Nanobody design against a Paenibacillus metallo-endopeptidase

A phenylalanine on a target loop stands out at this site, ringed by side chains of the starting nanobody, while the strands beside it meet the binder's CDR3. The target is an ImmA/IrrE family metallo-endopeptidase from Paenibacillus.

Target sequence: MLSLYKCTPFEQWIEQICCSYRITRPEHLTIEYVSSRMNIWVYYQPFQSSHIDRGLGMYSINIDSRLSSEQQWEDFLHELCHVLRHSGNQFLMPESFLEWQEQDANSFVPYAAIPFFMLKRMELPPHQNDLIDLLTATFKVTRKLAKKRVEQIQRRILQGILDEEWRKQVAVMDHG

Starting nanobody: EVQLVESGGGLVQAGGSLRLSCVASGITSSNSQRAWYRQPPGNERDWVATIMRGGTDYADSVKGRFTVSRDNAKNTLYLQMNSLEPEDTATYYCWDLFEGIWGQGTLVTVSS

Predicted starting complex, target first:
Amino acid sequence: MLSLYKCTPFEQWIEQICCSYRITRPEHLTIEYVSSRMNIWVYYQPFQSSHIDRGLGMYSINIDSRLSSEQQWEDFLHELCHVLRHSGNQFLMPESFLEWQEQDANSFVPYAAIPFFMLKRMELPPHQNDLIDLLTATFKVTRKLAKKRVEQIQRRILQGILDEEWRKQVAVMDHG
Amino acid sequence: EVQLVESGGGLVQAGGSLRLSCVASGITSSNSQRAWYRQPPGNERDWVATIMRGGTDYADSVKGRFTVSRDNAKNTLYLQMNSLEPEDTATYYCWDLFEGIWGQGTLVTVSS
């Protein structure tokens, strides 16, 4: 099933970052472990999650303490994307660029929460609802995010099928 | 070294007003998330109000009566407290995300 999964450049980058910080197993995907590995200071306060660059390779993240643990993890990954990919003072940026950064962070979360390089080591059930349940339990995410990731998995496999059919068509024309 | 210093506390009659200030000394960020908390005598520290890039937010118990604001040039966070009630009696603390630090607090006593 996953042998035809078309891995994205974004996922390749996520794997490189995770491995460089020794984040290699689903049990490593916690706020405590990731923040410890990446030298990020985490605080829990009852207001909207956010981040700040402290300079010298140090960052602070507030996580909204009112949220469930699963939503807190997803918020952490959203802010982490900004820490890893989005430098600069957001007050000085055009609104269209800020919107891009937020869309980039939203796209990051499903891939970082349930990374392909961890998925490929797992035995996945064939039925969609069973897969959603497994990912929810294994990666400690909301069911909504797990469903979104399952839909992404299906699209990445379909893309791989279409690429293989194209390759077969090119090979037939060359030989035949 | 970053320090937060609260001031403006004191004794006030019910229905009165006070304005608290929190001055940050040292290096911090003007876009940092900042908040006010309060600790009533013998109780836990409760969130009151927050100011951040996207705006302000308030605990239900103070909405309409309290206003948080900041003056970035003075690196100062303010809490305007109107229509004070005896239940507002507490030590008020300032918090800043940049260093994850607290101020020393300023006591507000509201008498009936």

Every structure and effect described here comes from a computed prediction, and none is measured. Numbering is sequential along each chain and follows no antibody scheme. Each variant is built on, and compared with, the best so far, called the working design.

What does A35Y do in CDR1? It is computed to be unfavorable, so the starting design stays. The binder's Ala35 rests against target Phe47, and with tyrosine there is no reliable pose. The space may be too small for a ring.

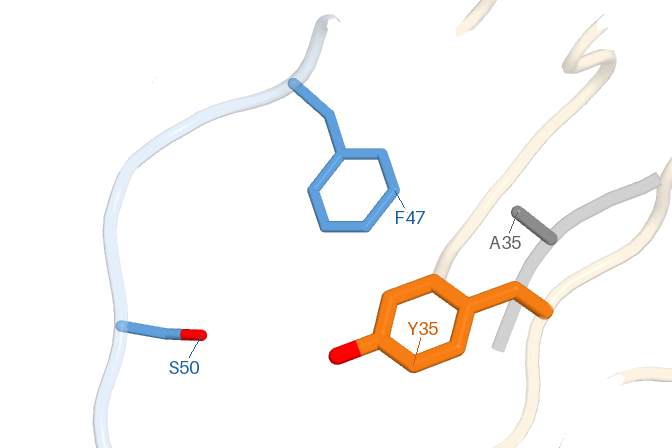
A35Y beside target Phe47 and Ser50, with the old side chain gray, the new one orange and target residues blue. In every panel, a dashed line is a polar contact in that particular model; the text counts only contacts that most of the models share.

How does G100Y in CDR3 fare? Predicted affinity is higher, and this becomes the working design. The binder's Gly100 only grazes target Tyr43, whereas Tyr100 lies against target Tyr43 and Arg54 and hydrogen-bonds to the arginine. A ring with a polar tip plausibly suits these neighbors, although contacts also change elsewhere: binder Trp47 reaches target Arg66, and binder Trp95 leaves target Tyr43.

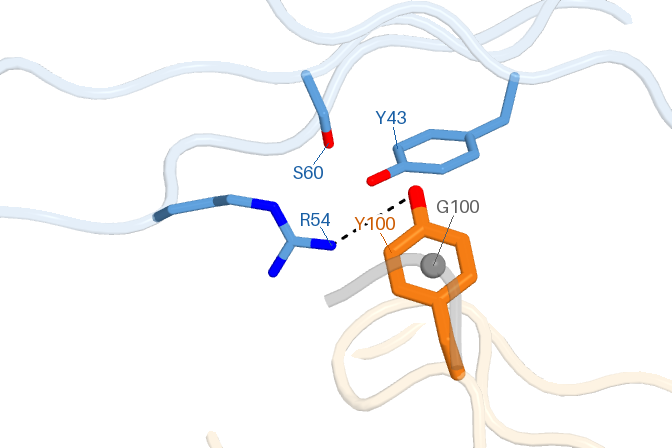
G100Y with target Tyr43, Arg54 and Ser60.

What follows from T50M/G55M/Y100G? The predicted effect is strongly positive, and the variant takes over as the working design. In CDR2, Met50 keeps threonine's contact with target Phe47, and Met55 reaches target Gln48 where glycine has no steady partner. Restoring binder Gly100 gives up the tyrosine's contacts. The pose shifts, and binder Gln33 gains contact with target Phe47 and a hydrogen bond to the target's Gln48 backbone.

Only the methionines now differ from the start, so the gain over it belongs to the pair, though their shares are unknown. Their long, flexible side chains may mold to the target loop.

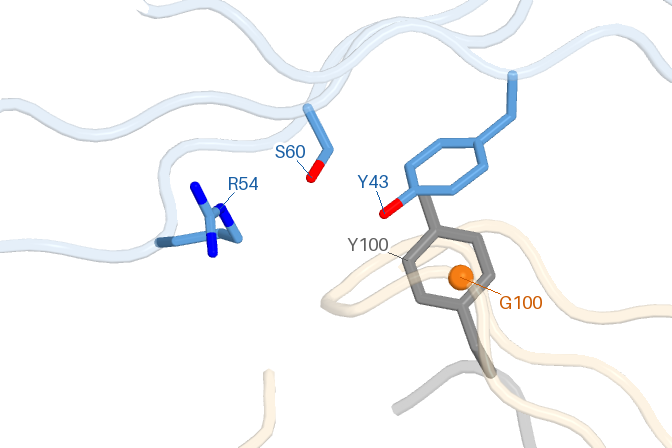
Y100G with target Tyr43, Arg54 and Ser60.

Does S29G in CDR1 change anything? The predicted effect is about neutral, and serine stays. Glycine loses most of serine's contact with target Ile52, while binder Met52 picks up target Gln48. The serine contact seems either minor or easily offset.

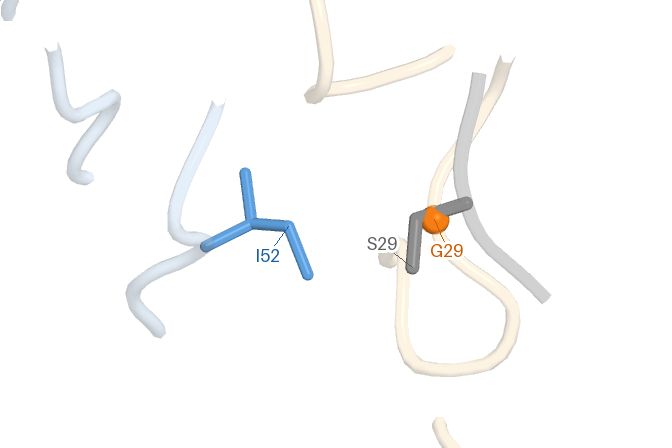
S29G next to target Ile52.

What about L97D in CDR3? By the model it is far less likely to bind, and it is dropped. The binder's Leu97 nestles among target Tyr43, Ser50, His51, Ile52, Ser60 and Asn62, with a backbone hydrogen bond to Ser60. Aspartate yields no dependable pose, probably because it trades nonpolar packing for a charge that is costly to bury.

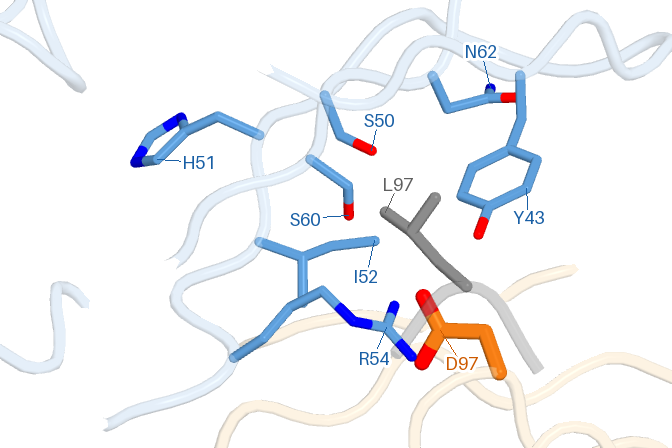
L97D among target Tyr43, Ser50, His51, Ile52, Arg54, Ser60 and Asn62.

How does N31Y/M50T/L97N compare? Predicted affinity is much lower, so the working design stands. The mutations replace binder Asn31, which hydrogen-bonds to target Asn89, binder Met50, which touches target Phe47, and the CDR3 leucine. The model cannot place this variant with confidence. A polar amide may be a poor substitute for leucine, but no single mutation can be blamed.

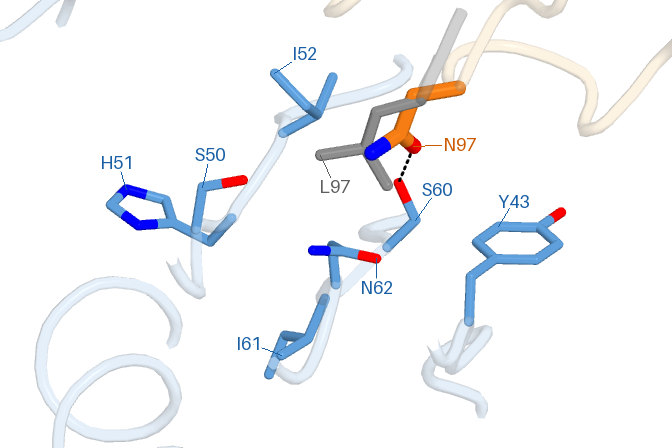
L97N among target Tyr43, Ser50, His51, Ile52, Ser60, Ile61 and Asn62.

And N31G/S32T/L97I? This is computed to be highly unfavorable and is set aside. Glycine removes the amide that bonds to target Asn89, and threonine enlarges a CDR1 residue that only brushes target Ile52. Isoleucine is as nonpolar as leucine but branches nearer the backbone, which might spoil the fit. With no trustworthy pose, the cause stays open.

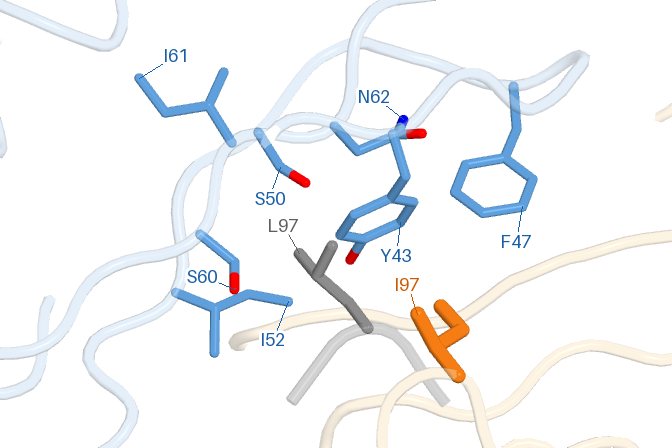
L97I among target Tyr43, Phe47, Ser50, Ile52, Ser60, Ile61 and Asn62.

What happens with N31S/S32D/W95L? The predicted effect is strongly negative, and none of it is kept. The binder's Trp95 in CDR3 spans target Tyr43, Gln45 and Phe47, a surface leucine probably cannot cover. Shortening binder Asn31 or adding a charge beside it could also contribute, and no clear pose emerges to tell these apart.

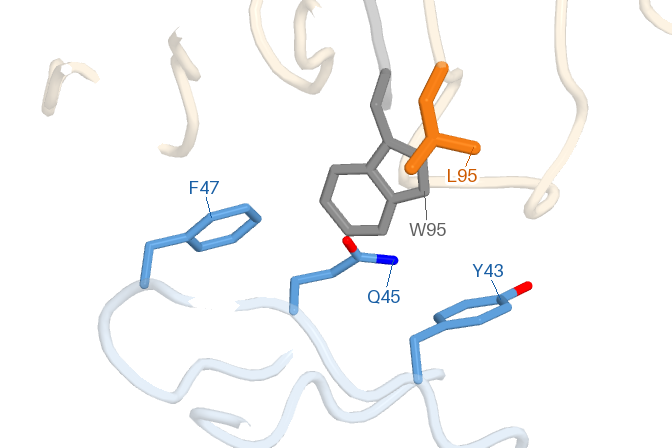
W95L facing target Tyr43, Gln45 and Phe47.

How does CDR3 respond to F98Y/E99Y/G100F? Predicted affinity falls sharply, leaving the working design unchanged. Beforehand, binder Phe98 leans on target Arg54, and the backbones of binder Phe98 and Glu99 hydrogen-bond to target Ser60 and Tyr43, respectively. The variant's placement is uncertain, and three consecutive rings may disturb those bonds. Bulk at position 100 alone is a doubtful explanation, since tyrosine there is favorable in an earlier prediction.

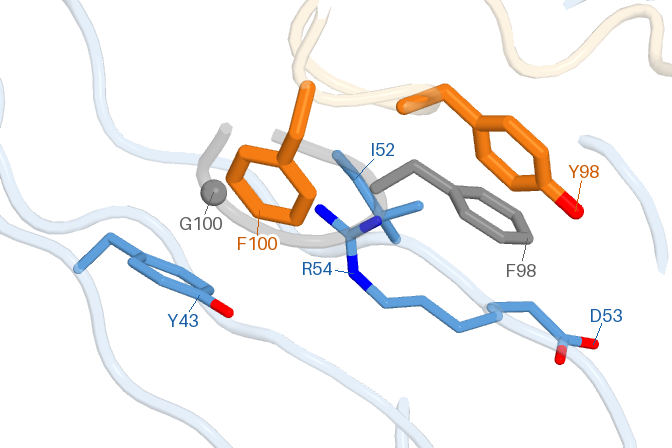
F98Y and G100F with target Tyr43, Ile52, Asp53 and Arg54.

Where does Q33L/M52Y/E99V lead? It is much less likely to bind, by the model, and is discarded. In CDR1, Leu33 still touches target Phe47 but lacks glutamine's contact with target Ser50 and its hydrogen bonds to the target's Gln48 backbone and Asn62. In CDR2, Tyr52 keeps methionine's contact with target Ser50 and adds a bond to the target's His51 backbone. Binder Val99 retains the backbone bond to target Tyr43. Losing glutamine's bonds is a plausible cause, though it is not isolated.

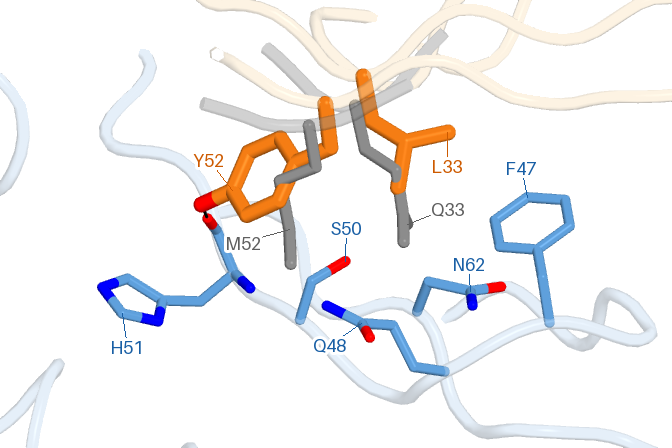
Q33L and M52Y with target Phe47, Gln48, Ser50, His51 and Asn62.

What is the effect of A35L? It is computed to be very unfavorable, so alanine remains. Its contact with target Phe47 gives way to an unsettled pose. Since tyrosine also fares worse here, on the starting design, limited room seems the likeliest explanation.

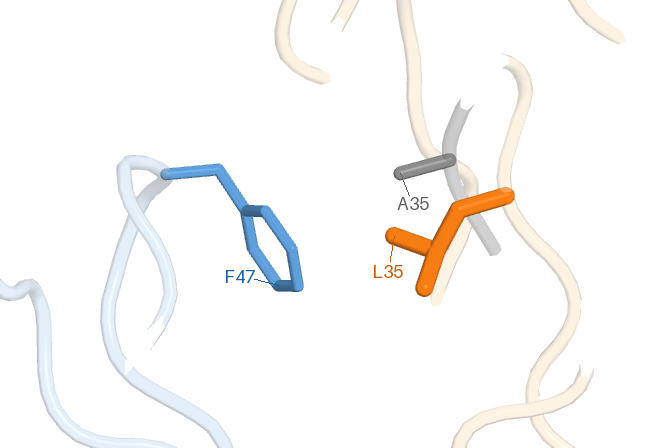
A35L next to target Phe47.

What does L97P bring? Predicted affinity is far lower, and leucine is retained. Proline has no backbone NH and restricts the chain, so it could disrupt both the bond to target Ser60 and the packing around target Ile52. There is no reliable structure to confirm this.

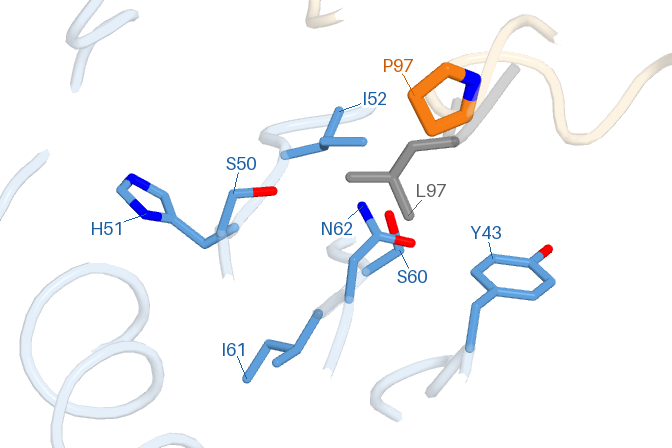
L97P among target Tyr43, Ser50, His51, Ile52, Ser60, Ile61 and Asn62.

How about L97T? The predicted effect is large and negative, so it is not adopted. Threonine is shorter and more polar than leucine and probably underfills the space between target Tyr43 and Ile52. The model finds no convincing arrangement even for this uncharged residue, so charge is unlikely to be the whole story at this position.

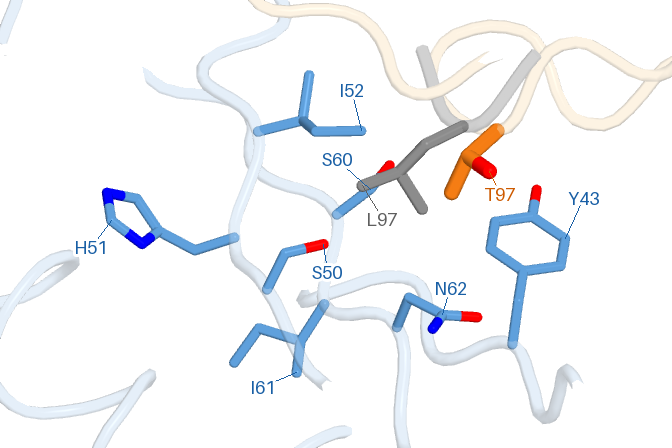
L97T among target Tyr43, Ser50, His51, Ile52, Ser60, Ile61 and Asn62.

What comes of S32G/M50T/L97G? The model makes binding far less likely, and the working design holds. All three binder residues shrink: the serine near target Ile52, the methionine on target Phe47 and the leucine against the target strands. No firm pose results. Losing leucine would fit the single mutations there, though the other changes may add to the cost.

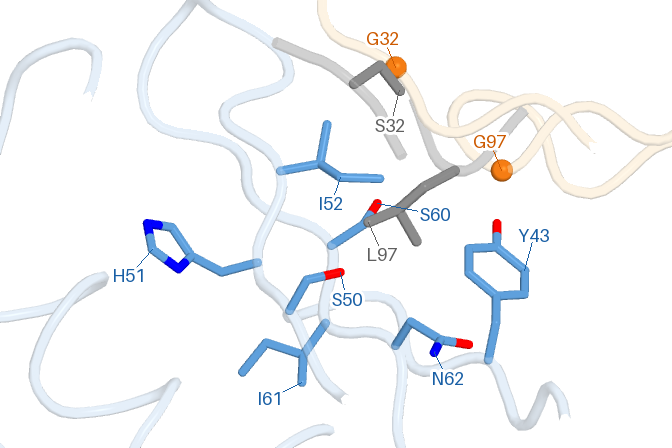
L97G and S32G with target Tyr43, Ser50, His51, Ile52, Ser60, Ile61 and Asn62.

How does N31Y/S32V/F98V turn out? It is computed to be strongly unfavorable and is not carried forward. Binder Tyr31 exchanges the hydrogen bond to target Asn89 for packing against target Phe91, and binder Val32 has no lasting contact. Binder Val98 lies against target Ile52 instead of Arg54, and its backbone bond moves from target Ser60 to Arg54. Binder Leu97 gains target Phe47, but binder Ser29 loses target Ile52 and binder Gln33 loses target Phe47 and Gln48. The mutations together may unseat CDR1.

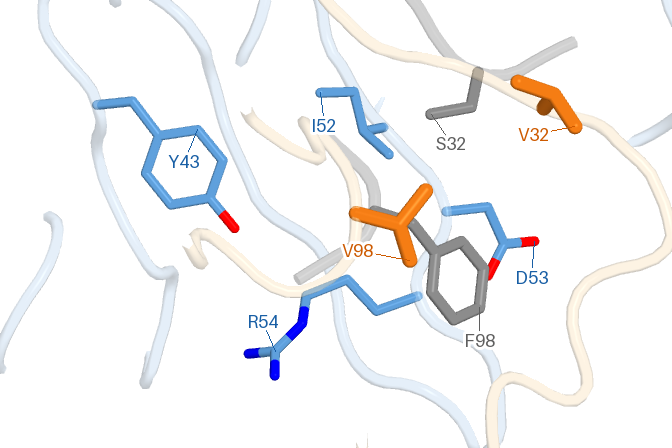
F98V and S32V with target Tyr43, Ile52, Asp53 and Arg54.

The best design overall is the starting nanobody with T50M/G55M. Its predicted affinity is much higher than at the start, and its interface is modelled with moderate confidence.

Final sequence: EVQLVESGGGLVQAGGSLRLSCVASGITSSNSQRAWYRQPPGNERDWVAMIMRGMTDYADSVKGRFTVSRDNAKNTLYLQMNSLEPEDTATYYCWDLFEGIWGQGTLVTVSS

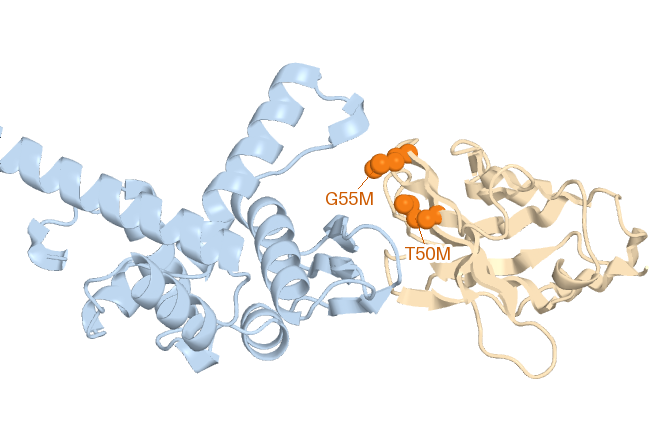
The final complex, with the target pale blue, the binder pale orange and the side chains changed by T50M/G55M as orange spheres.

What does this target want from a binder? Around target Phe47, the predictions favor the binder's aromatic Tyr37, Trp47 and Trp95, a small residue at 35, and the Met50 and Met55 pair reaching target Phe47 and Gln48. Tyr37 and Trp47 are never varied, so their role rests on contacts alone. Against the target strands, the predictions favor leucine at binder position 97 and a CDR3 backbone able to hydrogen-bond to target Ser60 and Tyr43.

Keeping the binder's polar Asn31 and Gln33 and its aromatic Trp95 and Phe98 also looks favorable, though that evidence comes from combined mutations. Binder position 29 tolerates glycine. The clearest things to avoid, by the model, are bulk at binder position 35 and a charged, short polar or proline residue at 97.